Student: The target is a fimbrial protein from Salmonella enterica.

Target sequence: MRMSGLRAVSLAGILVFCRSTGVLADIPITITGTIIEPACSVTDASGSGQTEVNFGPVSLEDVGTVKAQQSLTMRVTCDDSAPSGKSLKMFITPGSNGTITWSGQPVLGTSLSGLGIDLTDSSQTRIPLSTWVDVPGVDTSGAAPSGEMTLRAMLVSQDTSTLTAGNFSATASVVVSYI

Starting binder: QYLRMGNEYLLNVYEYDPDDDGEYDYEGVYFAKSLDEVIEILKRLAKRNKFEALVFDLDEDFRLIIVQ

A model of the two together, with the target as the first chain:
């Protein structure tokens, strides 16, 4: 008996077409994982996917003080309420300038060597980088949770005498999810 | 710094614990520089045990830009 009947089925039929699309019958498939899409997102107050904080001129003596601090507001929205056993968290990932050490802790690095940015919440509590951190103040029990969170960015340096005058930039990514 | 090496994806992973009768344990966070690396991480996880993964594209998530 010829197997040409299997090959002659140019359709997604049973015979040879199983070799092009019916590989499912020949493959032992064990589903061992699940990929979950994030249910929450972050924007600025106007709905933009990014925000720019501009410090303007800052004197070296103000570095490490509230005079070298700026605030920004993030808006968080979610498609649904928090699943059982999960809560709303954020994860802040440093950009291309990485981190520097300040006061024994990693802070966001900048393009200006020795200058970093300490991120705190509205209570001036430090927000750690590269880890899940609680996002307070959003009621996650409703069908379409939304709320705002304020971050504060303060310019810091371990030794301001090492700083060179000049412009700087820094970037970070912020993700929000039920974790 | 190695933290500045252009990671593009974050994976947050829970892994099934067969010794804990249907419970998932928090495995942790993985970073990847490309979708190819994401796929390789997922393939390794799939060989070990059942898992649940959240995958974030860091370039398409909210960006904080700070300048002077």
């Amino acid at each position: 008996m010829r197997m040409s009947g299997l090959r002659a089925v140019s359709l997604a039929g049973i015979l040879v077409f199983c070799r092009s699309t019916g590989v499912l019958a020949d493959i032992p498939i064990t589903i061992t994982g699940t990929i979950i899409e994030p249910a929450c997102s972050v924007t600025d107050a106007s709905g933009s996917g990014q925000t720019e904080v501009n410090f303007g001129p800052v004197s070296l003596e103000d570095v490490g003080t509230v005079k070298a601090q700026q605030s920004l507001t993030m808006r968080v929205t979610c498609d649904d309420s928090a699943p059982s056993g999960k809560s709303l968290k954020m994860f802040i990932t440093p950009g291309s300038n990485g981190t520097i050490t300040w006061s024994g802790q990693p802070v966001l690095g900048t393009s200006l060597s020795g200058l970093g940015i300490d991120l705190t919440d509205s209570s001036q509590t430090r927000i750690p980088l590269s880890t899940w951190v609680d996002v307070p103040g959003v009621d996650t029990s409703g069908a379409a949770p939304s709320g705002e969170m304020t971050l504060r960015a303060m310019l810091v340096s371990q030794d301001t005498s090492t700083l060179t005058a000049g412009n700087f930039s820094a970037t970070a990514s912020v993700v929000v999810s039920y974790i | 710094q190695y933290l500045r090496m252009g990671n593009e994806y974050l994976l947050n992973v829970y892994e099934y614990d067969p010794d804990d009768d249907g419970e998932y344990d928090y495995e942790g966070v993985y970073f990847a520089k490309s979708l190819d690396e994401v796929i390789e991480i997922l393939k390794r996880l799939a060989k070990r045990n059942k898992f649940e993964a959240l995958v974030f594209d860091l370039d398409e998530d909210f960006r904080l830009i700070i300048v002077q």

Tutor: Every structure and effect on binding here is a computational prediction, not a measurement.

Student: How would the binder fare with isoleucine 65 to lysine?

Tutor: Likely on par with the start, which remains the working design. The side chain trades target Glu52 for Thr171, but the backbone still pairs with target Thr51 and Val53, which may matter more.

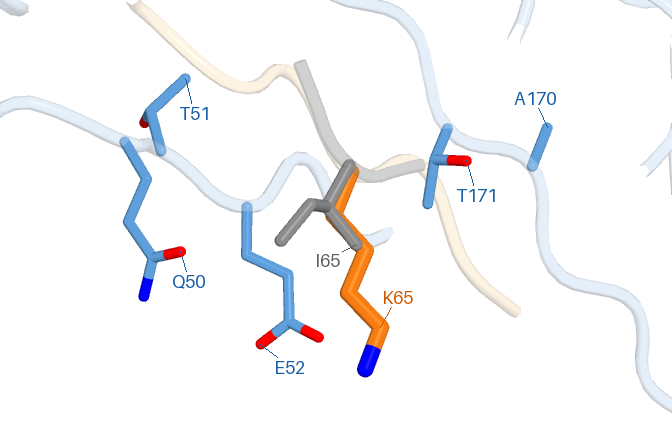
Isoleucine 65 (gray) to lysine (orange), with target Glu52 and Thr171 in blue. Dashes in these pictures mark polar contacts in a single prediction; only those that persist from model to model count as bonds in the text.

Student: Is binding preserved with glycine 6 to alanine?

Tutor: Preserved and improved, by prediction, so the working design takes it. This loop glycine has no steady target contact, while alanine grazes target Pro94, Gly95 and Ser96. It may also stiffen the loop.

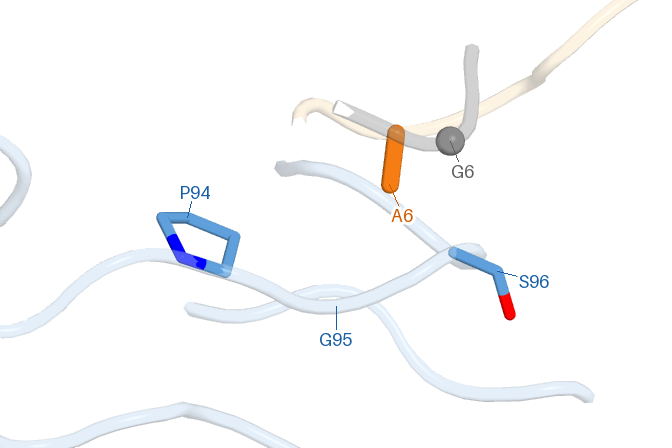
Glycine 6 to alanine, near target Pro94, Gly95 and Ser96.

Student: Is combining aspartate 61 to asparagine, arginine 63 to lysine and isoleucine 66 to leucine an improvement?

Tutor: Yes, a predicted improvement, and all three stay. Position 61 still meets target Val175, and 63 keeps its backbone pairing but leaves target Gln50. Leu66 adds target Val53 and Ala170 to its packing against Phe55 and Ile117. It may fill that hydrophobic pocket better, though its effect isn't isolated.

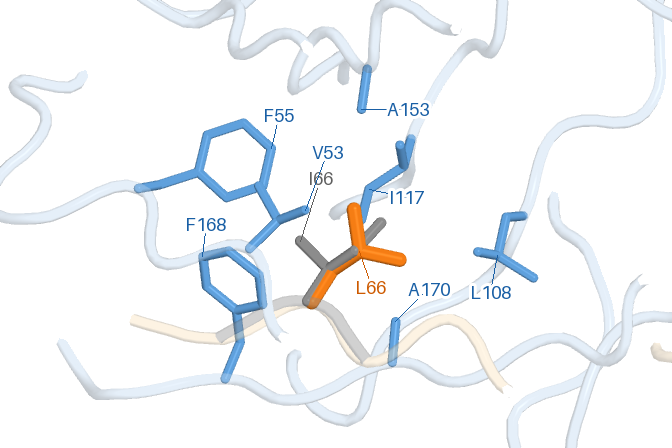
Isoleucine 66 to leucine, among target Val53, Phe55, Ile117 and Ala170.

Student: How do you rate arginine 4 to phenylalanine, leucine 42 to glutamine and glutamate 52 to aspartate together?

Tutor: Very harmful, most likely, with no reliable placement on the target. Previously Arg4 brushes target Gly95, while Leu42 and Glu52 lie against target Ile35 and Ile36. Polar or shorter replacements may cover those isoleucines poorly.

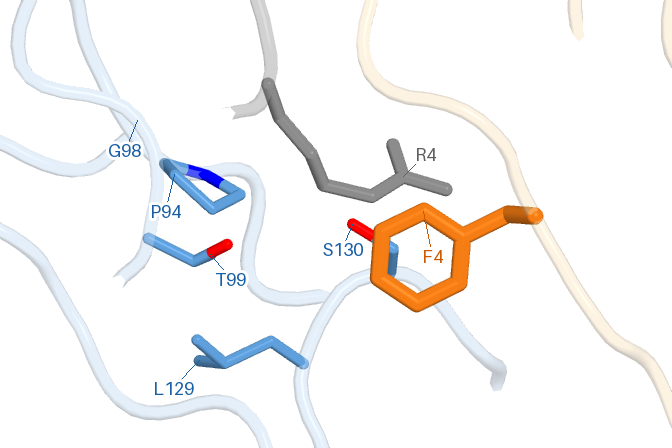
Arginine 4 to phenylalanine, overlaid on the earlier pose near target Pro94 and Thr99.

Student: How would leucine 66 to valine change the interaction?

Tutor: It is predicted to weaken it, so leucine stays. Valine still reaches target Phe55 and Ile117 but stops packing against Val53 and Ala170, suggesting it is too short for this pocket.

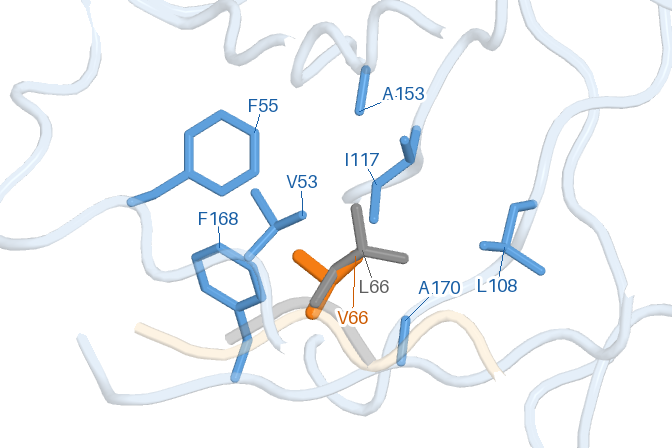
Leucine 66 to valine, among target Val53, Phe55 and Ile117.

Student: How would a variant with glutamine 68 to asparagine fare?

Tutor: Likely better, and it becomes the working design. Glutamine hydrogen-bonds to the backbone of target Gly56, whereas asparagine bonds to those of Gly166 and Phe168 and rests against Asn167. The shorter amide seems better matched to that target loop.

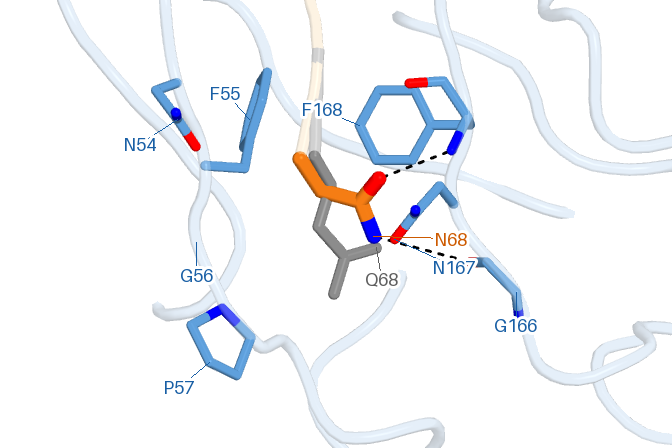
Glutamine 68 to asparagine, near target Gly56, Gly166 and Phe168.

Student: Does binding hold with alanine 6 to tyrosine, tyrosine 14 to glycine and leucine 64 to tyrosine?

Tutor: No, it is predicted to fall sharply, leaving the complex uncertain. In the working design, Ala6 skims target Gly95 and Ser96, Tyr14 meets target Lys86, and Leu64 nestles against target Leu72 and Ala172. The new tyrosines may crowd their sites, and glycine may loosen its strand.

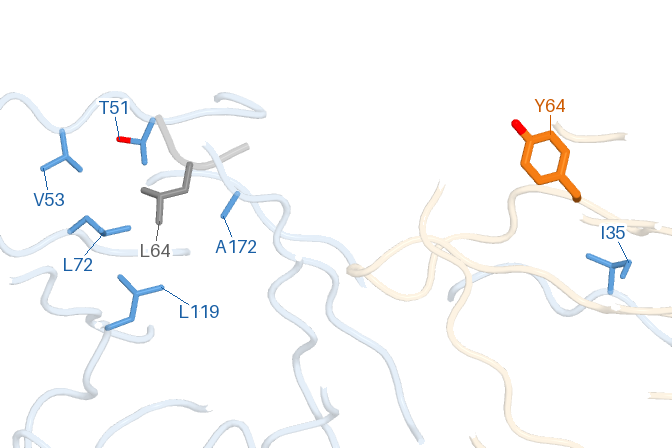
Leucine 64 to tyrosine, overlaid on the earlier pose near target Leu72 and Ala172.

Student: Is arginine 4 to histidine with leucine 54 to tryptophan an improvement?

Tutor: No, a predicted step backward. Position 4 loses its hydrogen bonds to target Ser96. Tryptophan keeps leucine's contact with target Ile36, but the binder shifts, perhaps to fit the ring, and its Leu42 and Glu52 leave target Ile35 and Ile36.

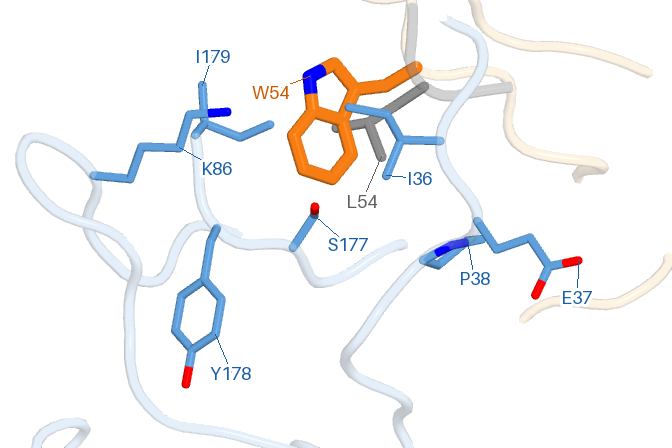
Leucine 54 to tryptophan, near target Ile36 and Pro38.

Student: How do you rate glutamate 60 to lysine?

Tutor: Neutral, most likely, so it isn't adopted. Neither residue steadily touches the target from this loop, which may be why reversing the charge matters little.

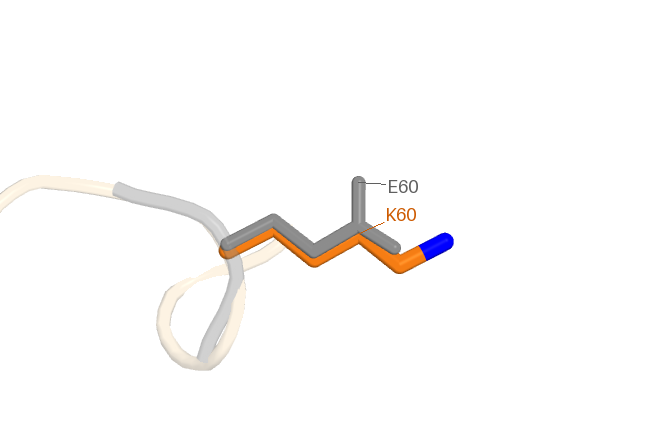
Glutamate 60 to lysine, with no target residue close enough to show.

Student: What would phenylalanine 31 to threonine with leucine 64 to glutamine do?

Tutor: Greatly weaken predicted binding, with no dependable pose. Phe31 otherwise packs against target Phe91, and Leu64 against target Leu72 and Ala172. Both mutations bring polar groups to hydrophobic surfaces, so either could be responsible.

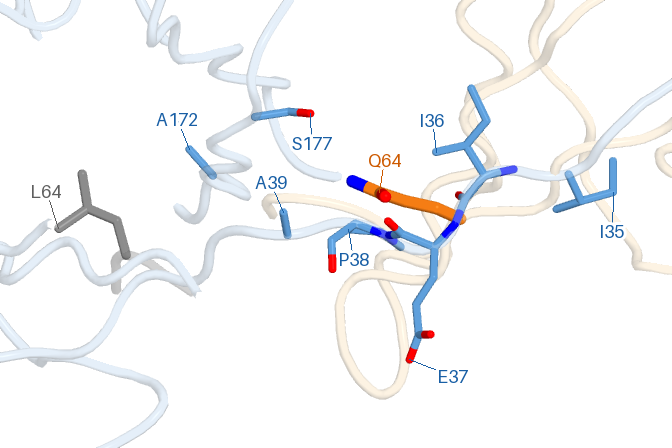
Leucine 64 to glutamine, overlaid on the earlier pose with target Ile35 and Ala172.

Student: How would the binder fare with glutamate 52 to isoleucine and valine 67 to isoleucine?

Tutor: Likely far worse, and its placement becomes unclear. Binder Glu52 normally touches target Ile36, while Val67 pairs with target Val53 and Phe55 and packs beside Asn54 and Ser169. These contacts don't explain so large a loss.

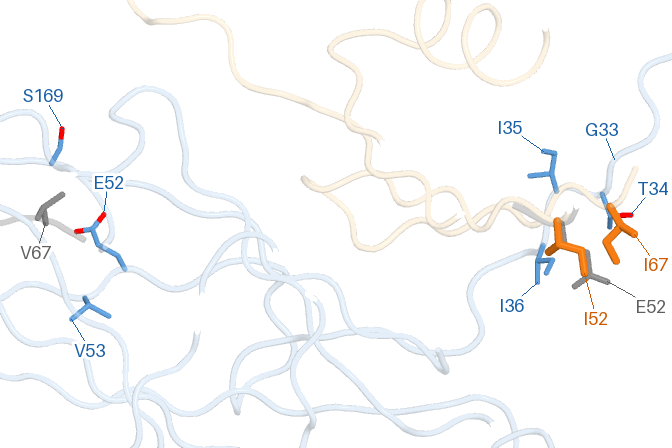
Glutamate 52 and valine 67 to isoleucine, overlaid on the earlier pose with target Ile36 and Ser169.

Student: Is binding preserved with glutamate 52 to arginine and phenylalanine 62 to histidine?

Tutor: No, the prediction is much poorer, without a trustworthy complex. Phe62 occupies a broad pocket including target Val42, Met74 and Val174, which a smaller, more polar histidine may fill badly. The charge reversal beside target Ile36 could also contribute.

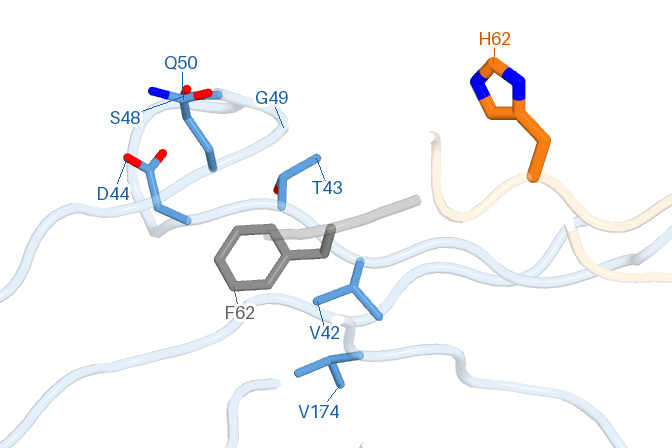
Phenylalanine 62 to histidine, overlaid on the earlier pose near target Val42 and Val174.

Student: Does leucine 66 to isoleucine with asparagine 68 to glutamine improve on the working design?

Tutor: No, restoring these starting residues is a large predicted step backward. Position 66 loses packing with target Val53 and Ala170, and the amide at 68 returns to target Gly56. The binder also shifts, losing contacts along target Gly33 to Ile35.

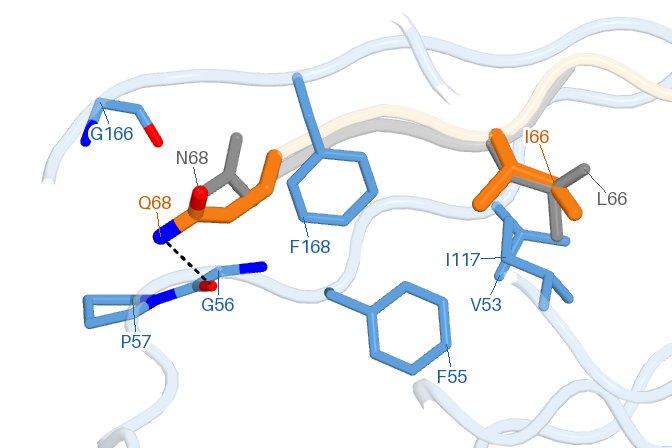
Leucine 66 to isoleucine and asparagine 68 to glutamine, near target Val53, Gly56 and Phe168.

Student: How do you rate phenylalanine 51 to lysine with leucine 54 to glutamate?

Tutor: Beneficial, most likely, and both carry forward. Lys51 gives up the ring's packing but keeps backbone pairing with target Thr32 and Thr34. Glu54 still touches target Ile36, adds Pro38, and hydrogen-bonds to Ser177 and the Ala39 backbone. Leucine's side chain cannot form such bonds, so they may help, though neither mutation appears alone. Elsewhere, binder Tyr26 replaces Asn12 in hydrogen-bonding to target Trp132.

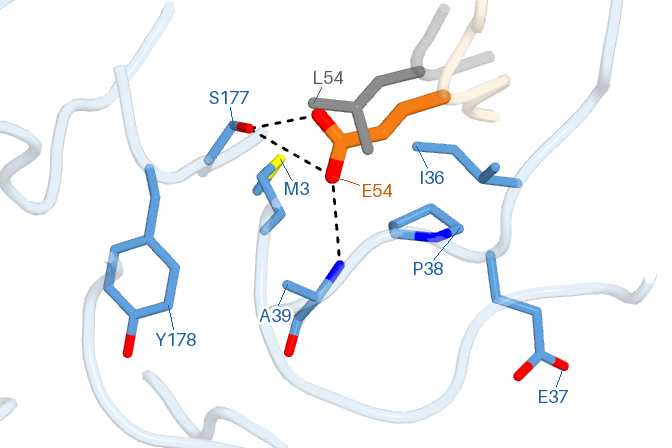
Leucine 54 to glutamate, near target Ile36, Ala39 and Ser177.

Student: How would glutamate 52 to lysine change the interaction?

Tutor: It is expected to weaken it greatly. Glutamate lies against target Ile36, whereas lysine only grazes Ile36 and Thr34, and binder Met5 loses packing with target Thr93, Ala172 and Ser173. Charge may matter, but the contacts don't establish that.

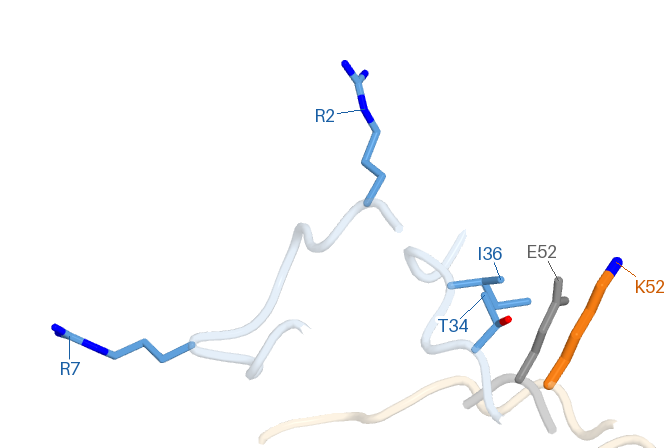
Glutamate 52 to lysine, with target Arg2, Arg7, Thr34 and Ile36.

Student: How would methionine 5 to leucine with valine 67 to threonine fare?

Tutor: Likely far worse, with no settled pose. Flexible Met5 reaches target Thr93, Gly95, Ala172 and Ser173, which branched leucine may not manage. Threonine adds a hydroxyl where Val67 packs against target Glu52, Asn54 and Ser169. Either could be costly.

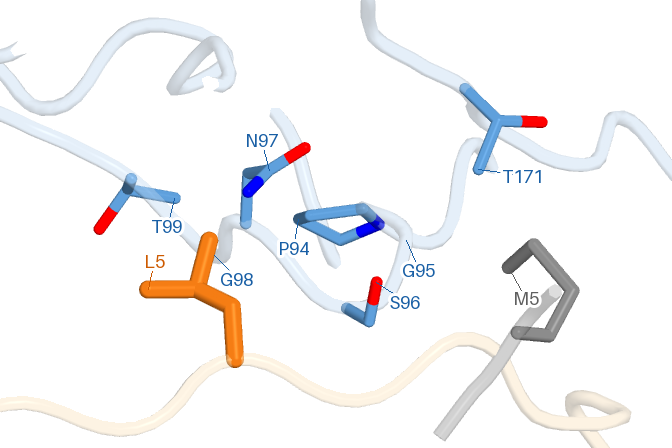
Methionine 5 to leucine, overlaid on the earlier pose near target Gly95 and Thr171.

Student: Is binding preserved with leucine 42 to histidine, valine 55 to tyrosine and lysine 63 to threonine?

Tutor: No, predicted binding drops steeply and no convincing complex emerges. Leu42 and Val55 both contact target Ile35, where polar or bulky rings may fit poorly. Threonine might also lose Lys63's packing against target Gln50.

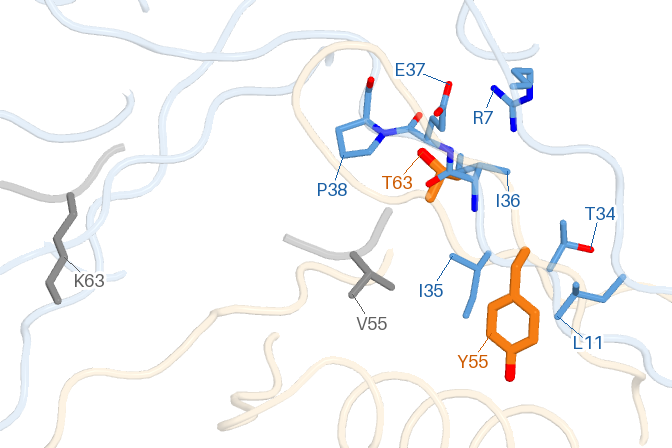
Lysine 63 to threonine and valine 55 to tyrosine, overlaid on the earlier pose with target Ile35 and Ile36.

Student: Which design is best overall?

Tutor: The one carrying Ala6, Lys51, Glu54, Asn61, Lys63, Leu66 and Asn68. It is predicted to bind far better than the start, with a confidently modelled interface.

Final sequence: QYLRMANEYLLNVYEYDPDDDGEYDYEGVYFAKSLDEVIEILKRLAKRNKKEAEVFDLDENFKLILVN

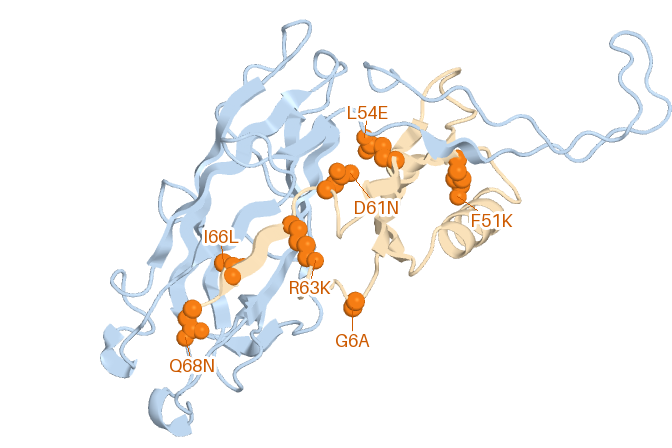
The final complex, with the target pale blue, the binder pale orange and mutated side chains as orange spheres.

Student: What does this target want from a binder?

Tutor: The predictions favor backbone pairing by two binder stretches: residues 51 to 53 along target Thr32 to Ile36, and 62 to 67 between the target strands bearing Val53 and Ala172. They favor hydrophobic Phe62, Leu64 and Leu66 in that groove, with leucine preferred over valine at 66, and a short amide at 68. Around target Ile35 and Ile36, the favored binder has nonpolar Leu42 and Val55, Glu52 and a hydrogen-bonding Glu54. Its Met5, Phe31 and Val67 also seem worth keeping.

They argue against lysine at 52 and, less certainly because those mutations come in groups, against polar or oversized residues at the hydrophobic contacts. Binder positions 60 and 65 accept lysine with little predicted change.